# Fitting an antibody to the aromatic face of a cold-shock protein

The surface this antibody covers is a small stretch of beta sheet with tryptophan, tyrosine, phenylalanine and histidine side chains exposed on it. A short helix lies at one edge, and a loop carrying a proline and a lysine projects alongside. The target is a bacterial cold-shock protein, and the binder is an Fv made of a VH and a VL domain.

Target sequence: MPTGTVKWFNPEKGYGAINPDDGSAEVFVHHTSISASGFRNLDEGQAVEYDVTDGPKGPQAENVTSA

Starting design: VH: EVQLVESGGGLVQPGGSLRLSCATSGYTLNKGTMHWMRQAPGKGLEWVAGINLRLGSTSYADSVKGRFTISVDKSKNTLYLQMNSLRAEDTAVYYCARLDDDDDYYFGHGLDVWGQGTLVTVSS VL: DIQMTQSPSSLSASVGDRVTITCRASQDITKVLNWYQQKPGKAPKLLIYYASTLQSGVPSRFSGSGSGTDYTLTISSLQPEDFATYYCQQNLKYPLTFGAGTKVEIK

Modelled complex:
């Protein structure tokens, strides 16, 4: 399962980007793709696991959880 | 000025094939995404397929998966849609369009340049 | 998939009227929504992107608003050239999806 660190996340806009650990291109993350009870938010530098799918602006994360 | 011109439409029997072309000018096919949309007579707009120009990845509507293939020939500045196993419900005007991409992850501009469309009629 | 529910399907209005068209997404799309105008026999034309940003060359009588799942296109004073069909479209996830359209007709 891909892993990475949160590059940034804007809680007002509800989205951000993940830096993959393998050095590949940044992955877009939308708050609706965060698999967390209660909170749909990420912190800069947080370690995450996720799935990658194609999105309109490139790679996009799904099923994002804290690693 | 970016311009898109579709061609290759026509009348075809069910089960047949067509290849649509979208000639581009004023735009280098190295970033952003390009898309095919269609519109059946008197109906709304439907997204058909998209391609990421930097990554080469493709995506398709469920109604066309396995039958249609989107591709790009960068040396000819041309986007293609290969349509196989055509059905009557594929009858539509087909539009190509680009999704503008500035160098960020924000969802900036929409489908800002469209061609004028090419008609595909699938009929016995 | 993200469904876009657009209403009304059609409306009749007079020149000078204020026209409001709504679009509801089946999930939060965080303003990743575009509006298009289409006249008969023509390709769609981008009016508004990112819910509220006016495309270059589009008259200021067009405006967009909304957040979350609920979005609105407004024409503040309808002009003869505005009689057309209008579509919303989400650009957050594949498949890209459009509303069914709103036909604005002369009364």

Residues are numbered sequentially along each chain, not by an antibody convention. Every structure and binding outcome here is a prediction, with no experimental measurement behind it. Each trial makes one edit to the best design so far, called the reference, and only an improvement is carried forward.

## CDR-L3 and the projecting loop

Trial 1 is VL L96M. The leucine rests against target P56, in the projecting loop. As long as L96M is included, the binder is predicted to fall far short of the reference. The model gives no reliable pose, so new contacts cannot be read. Methionine is also hydrophobic, but its flexible, unbranched chain may support the proline ring less well.

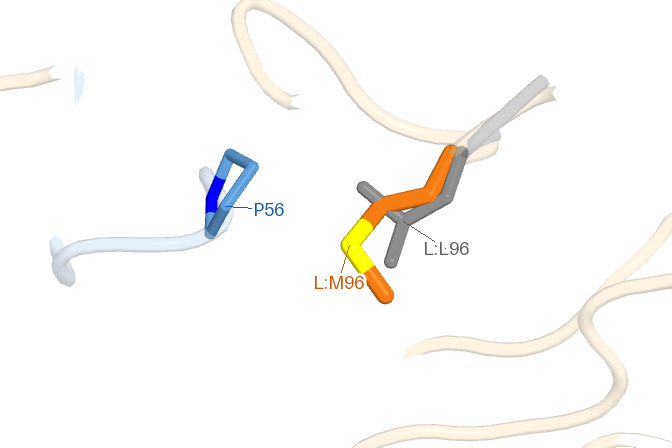
VL L96M beside target P56, with the old side chain in gray, the new one in orange and the target in blue. Dashes in these pictures mark polar contacts in a single prediction; the discussion ignores those that don't recur across predictions.

Trial 2, VL Y94S, replaces a tyrosine that lies along target D54, G55 and P56. Predicted affinity following the edit drops sharply from the reference, and the binder's placement becomes uncertain. Glycine leaves the loop's backbone open to a flat ring, and serine is probably too small to cover that surface.

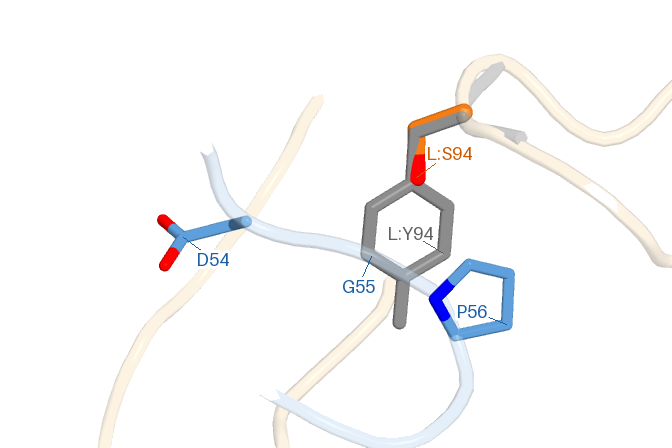
VL Y94S, laid onto the reference pose, with target D54, G55 and P56.

## CDR-L1 and the short helix

Trial 3, VL D28G, removes an aspartate that both hydrogen bonds to and leans on target H31. The edit severely compromises predicted affinity. No dependable pose emerges. Glycine has no side chain to accept the bond, and it may also loosen CDR-L1.

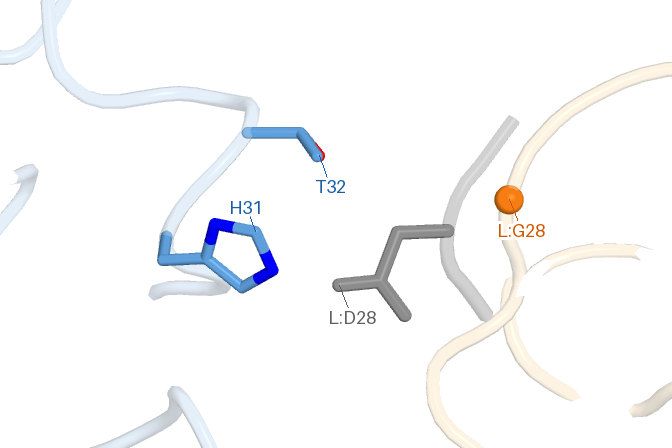
VL D28G with target H31 and T32.

Trial 4, VL D28I, swaps that same partner of target H31 for a branched hydrocarbon. For the binder carrying it, modelled association is strongly disfavored relative to the reference. The pose is again unresolved. Isoleucine supplies bulk but no polar group, which suggests that filling the space is not enough.

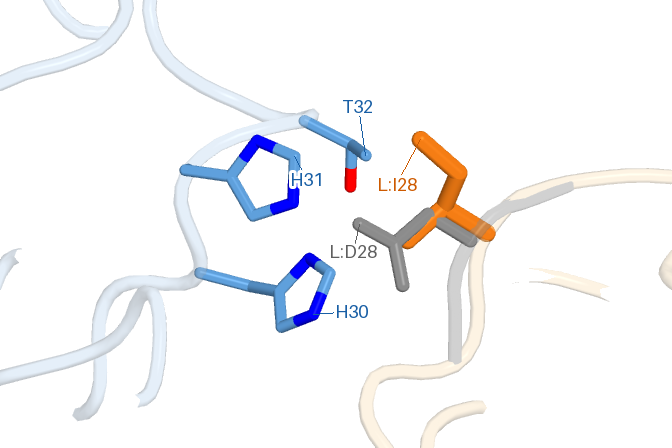
VL D28I, laid onto the reference pose, with target H30, H31 and T32.

## CDR-H3 and the aromatic sheet

Trial 5 is VH Y106A. This tyrosine sits against target W8 and Y15 and makes a backbone hydrogen bond to target K57. With Y106A included, the binder is expected to underperform the reference. The model cannot place the variant with any certainty. Alanine keeps the backbone atoms, so the likelier cost is the ring that covered the target's aromatics.

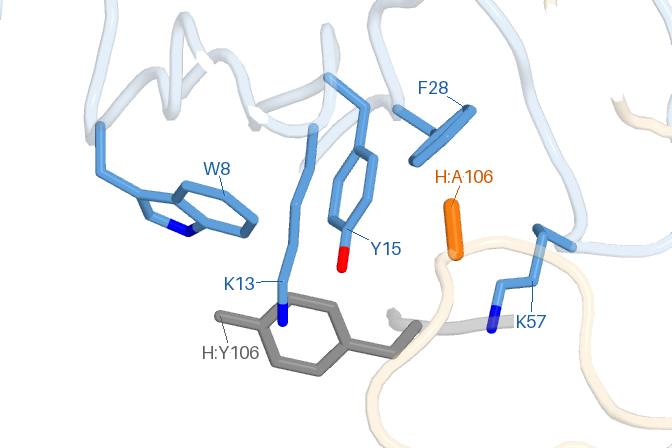
VH Y106A with target W8, K13, Y15, F28 and K57.

Trial 6, VH F107W, enlarges the neighboring ring, which presses on target F28 and K57. Computed affinity decreases against the reference. There is no trustworthy pose to inspect, but the wider indole may fit awkwardly between sheet and loop.

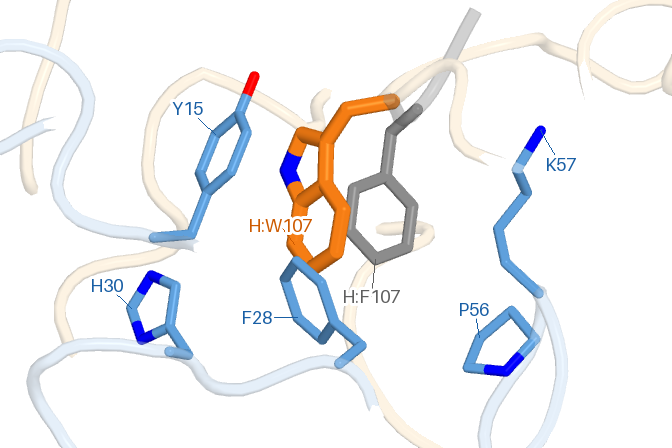
VH F107W, laid onto the reference pose, with target Y15, F28, H30, P56 and K57.

Trial 7, VH F107L, puts a smaller, aliphatic side chain at the same contact with target F28 and K57. The edit is predicted to weaken binding greatly, and it leaves the pose undefined. Since leucine fares worse than tryptophan, the site seems to prefer an aromatic face, ideally one of phenylalanine's size.

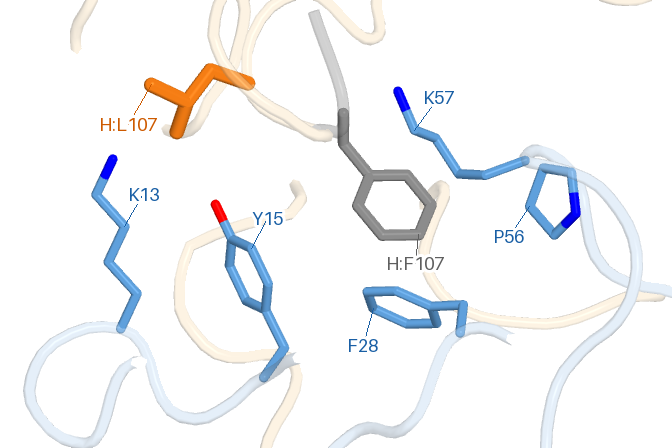
VH F107L with target K13, Y15, F28, P56 and K57.

## Around the loop and the edge of the sheet

Trial 8 is VL N91W, at a CDR-L3 asparagine that only grazes target P56. For the binder carrying it, predicted association is strongly favored over the reference, and this design becomes the new reference.

The tryptophan itself still only brushes P56, and the changes appear elsewhere. VH D101 now packs against target K57, and VH Y105 takes over from VH Y106 on target W8. VL Q27 loses its hydrogen bond to target T32, while VH D104 comes near the like-charged target E26. These mixed changes do not readily explain so large a gain. One possibility is that the indole fills space within the antibody and braces CDR-H3.

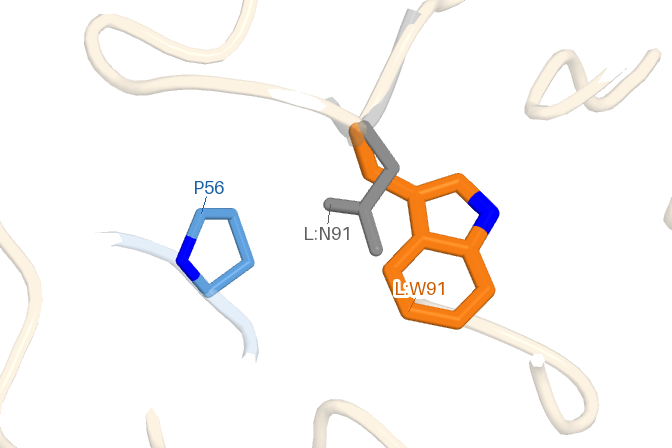
VL N91W with target P56.

Trial 9, VH R54Y, changes a CDR-H2 arginine in marginal contact with target A25. As long as R54Y is present, the binder is expected to bind less well than the reference. The tyrosine finds no lasting partner on the target. VH Y106 gains packing on target W8, Y15 and F28, and VH D104 moves away from target E26, but VH L55 lets go of target P59 and VH D101 no longer packs on target K57. The looser hold on the loop may outweigh the gains on the sheet.

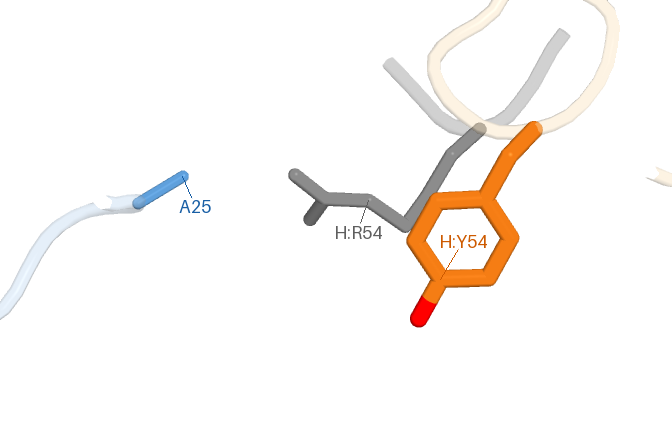
VH R54Y with target A25.

Trial 10, VL Y94L, returns to the tyrosine lining target D54, G55 and P56. Predicted affinity following this edit falls far below that of the reference. Leucine touches the same residues, but the binder shifts. VH T33 and VH H35 gain hydrogen bonds to the backbone of target P56, while VL D28 loses its hold on target H31. Keeping a smaller side chain against the loop appears to cost the contact at the helix.

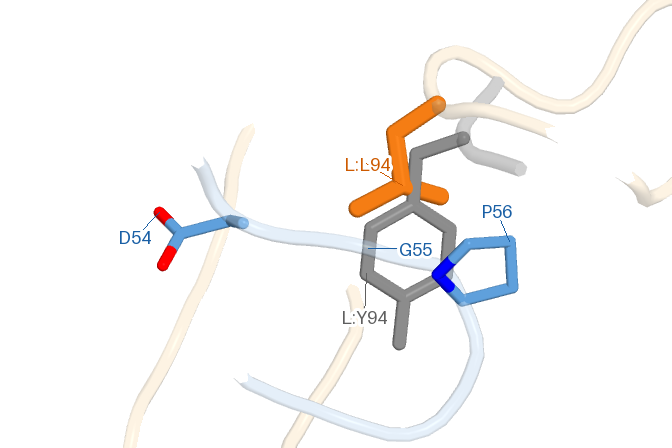
VL Y94L with target D54, G55 and P56.

Trial 11 is VH Y105Q, at the CDR-H3 tyrosine that now rests on target W8. The edit boosts predicted affinity, and it joins VL N91W in the reference.

Glutamine only skims target K13 and Y15. Its neighbor VH Y106 leaves target K13 and settles on W8, Y15 and F28, and VH D104 is no longer close to target E26. Removing one ring plausibly lets the next one seat better while easing charge repulsion. Trial 9 brings similar gains with the opposite outcome, perhaps because it gives up loop contacts that survive here.

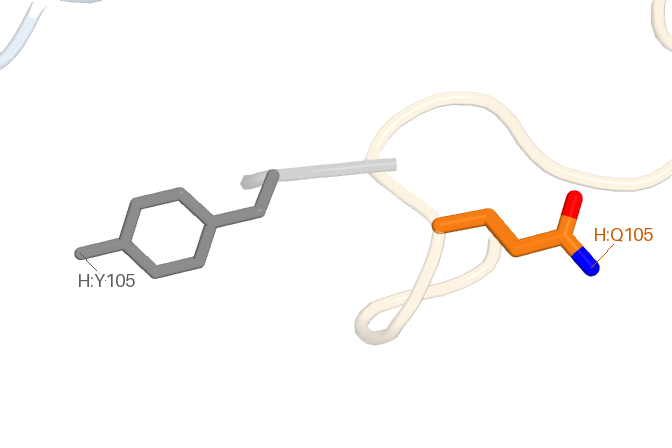
VH Y105Q, with the old binder laid onto the new pose and no target residue near enough to draw.

Trial 12, VL Y94I, tries a beta-branched side chain in place of the ring along target D54, G55 and P56. Modelled association for this binder is heavily disfavored relative to the reference. Isoleucine keeps those local contacts, yet the pose moves again. VH F107 gains target H30 but loses K57, VH L55 leaves target P59, and VH Y106 leaves target W8. Taken with serine and leucine, this suggests that tyrosine's size and flat shape help set how the whole Fv sits.

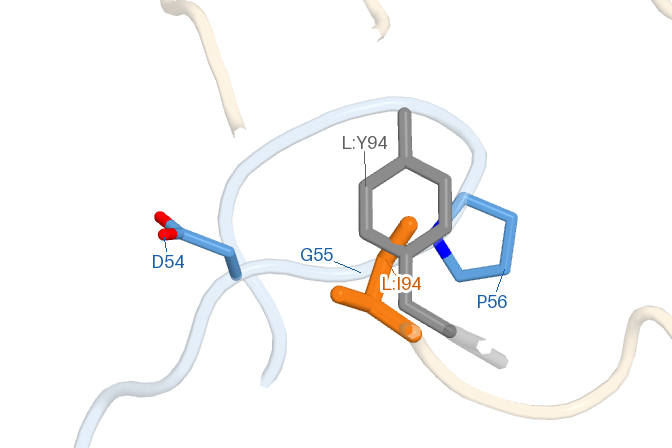
VL Y94I with target D54, G55 and P56.

## Hydrogen bonds and salt bridges around the aromatic patch

Trial 13 repeats VL D28G on the current reference, where the aspartate still touches and hydrogen bonds to target H31. With D28G included, the binder is predicted to trail the reference by a wide margin. Once more the model settles on no clear pose. The edits carried forward evidently do not make this aspartate dispensable.

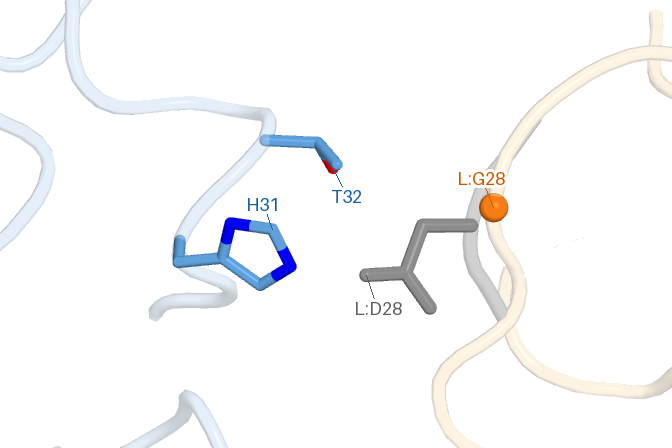
VL D28G, laid onto the reference pose, with target H31 and T32.

Trial 14, VL Y50M, replaces a CDR-L2 tyrosine that hydrogen bonds to target Y15. Predicted affinity is roughly maintained, and the reference keeps its tyrosine. Methionine makes no persistent contact with the target. The lost bond probably contributes little, as often happens when water can satisfy both partners.

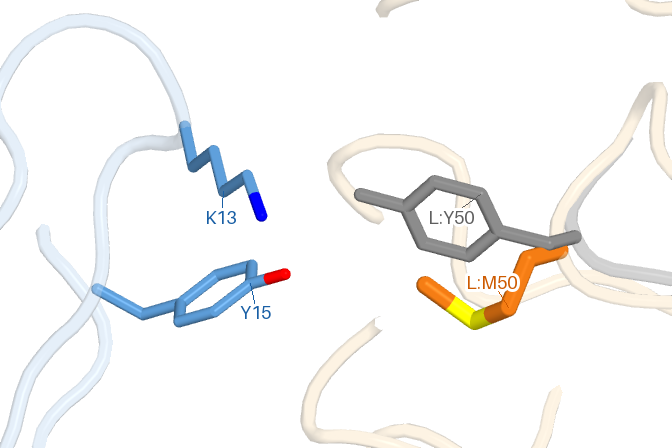
VL Y50M with target K13 and Y15.

Trial 15 is VH D101L, at the CDR-H3 aspartate that forms a salt bridge with target K57. The edit badly compromises computed affinity, and no reliable pose remains. Leucine is similar in shape but uncharged, so it would likely leave the lysine without a counter-charge beside the rings of VH Y106 and F107.

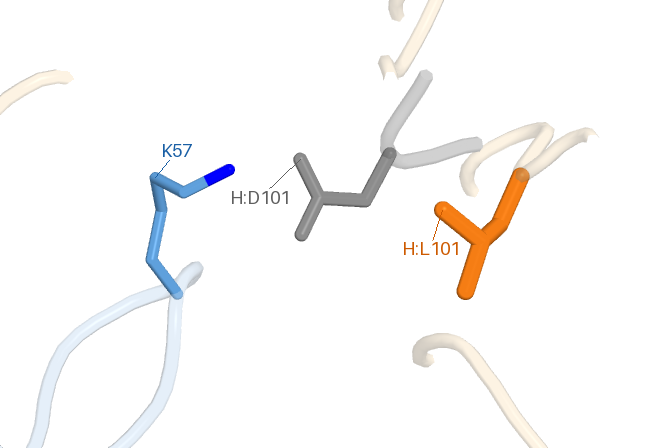
VH D101L, laid onto the reference pose, with target K57.

Trial 16, VL D28Y, offers target H31 a ring and a hydroxyl in place of the aspartate bonded to it. Predicted association is far less favorable than for the reference, and the binder's position is uncertain. Tyrosine can hydrogen bond, but at a much longer reach. Together, glycine, isoleucine and tyrosine point to a need for a short acceptor, perhaps a negatively charged one.

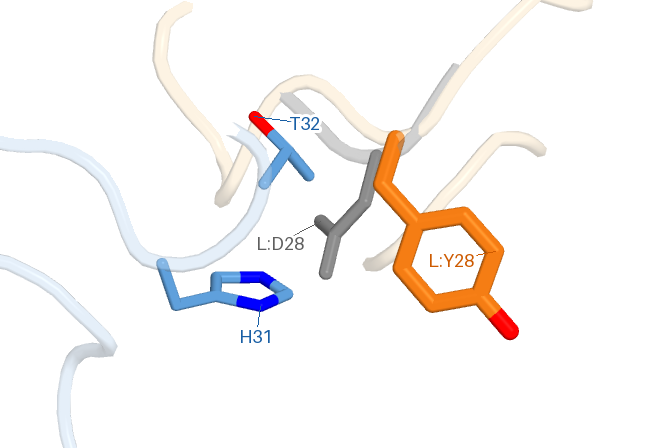
VL D28Y, laid onto the reference pose, with target H31 and T32.

Trial 17, VL K93N, changes the CDR-L3 lysine that forms a salt bridge with target E62. With K93N included, the binder is expected to track the reference closely, so the edit is not carried forward. Asparagine hydrogen bonds to target Q60 instead. Either the new bond compensates, or the salt bridge is worth little to begin with.

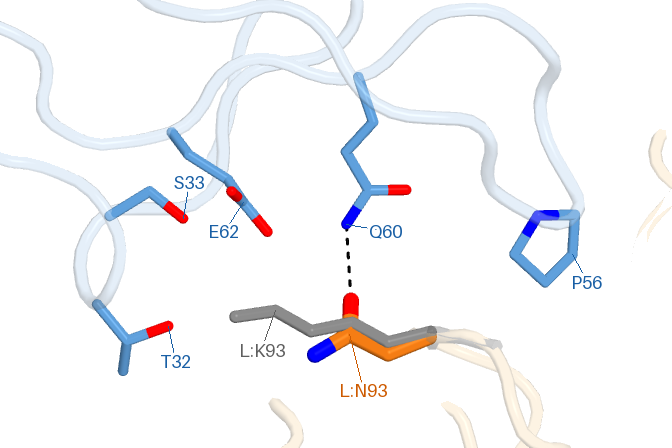
VL K93N with target T32, S33, P56, Q60 and E62.

## What this surface wants from a binder

The best design overall is VL N91W + VH Y105Q. It is predicted to bind far better than the starting design, and its interface is modelled with confidence.

Final design: VH: EVQLVESGGGLVQPGGSLRLSCATSGYTLNKGTMHWMRQAPGKGLEWVAGINLRLGSTSYADSVKGRFTISVDKSKNTLYLQMNSLRAEDTAVYYCARLDDDDDQYFGHGLDVWGQGTLVTVSS VL: DIQMTQSPSSLSASVGDRVTITCRASQDITKVLNWYQQKPGKAPKLLIYYASTLQSGVPSRFSGSGSGTDYTLTISSLQPEDFATYYCQQWLKYPLTFGAGTKVEIK

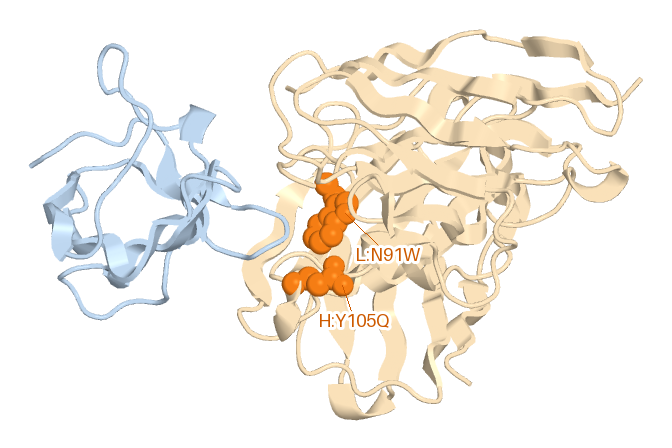
The whole final complex, with the target in pale blue, the binder in pale orange and the side chains of VL N91W + VH Y105Q as orange spheres.

The predictions favor aromatic rings over the target's sheet, with tyrosine at VH 106 on target W8, Y15 and F28, and phenylalanine at VH 107 beside it. They also favor a close hold on the projecting loop: tyrosine at VL 94 along target D54 to P56, aspartate at VH 101 against target K57, and leucine over methionine at VL 96. At the helix, aspartate at VL 28 beats every alternative tried as the partner of target H31.

Room for predicted improvement lies next to these anchors. A bulky tryptophan at VL 91 and a smaller, polar glutamine at VH 105 hardly touch the target, and seem to help by arranging their neighbors. VL 50 and VL 93 each tolerate the one substitution tried, so a polar contact in a model need not be essential.

The predictions argue against removing or resizing the anchoring rings, replacing either key aspartate with an uncharged residue of the kinds tried, and putting tyrosine at VH 54. They favor a binder that holds sheet, loop and helix together, without trading one for another.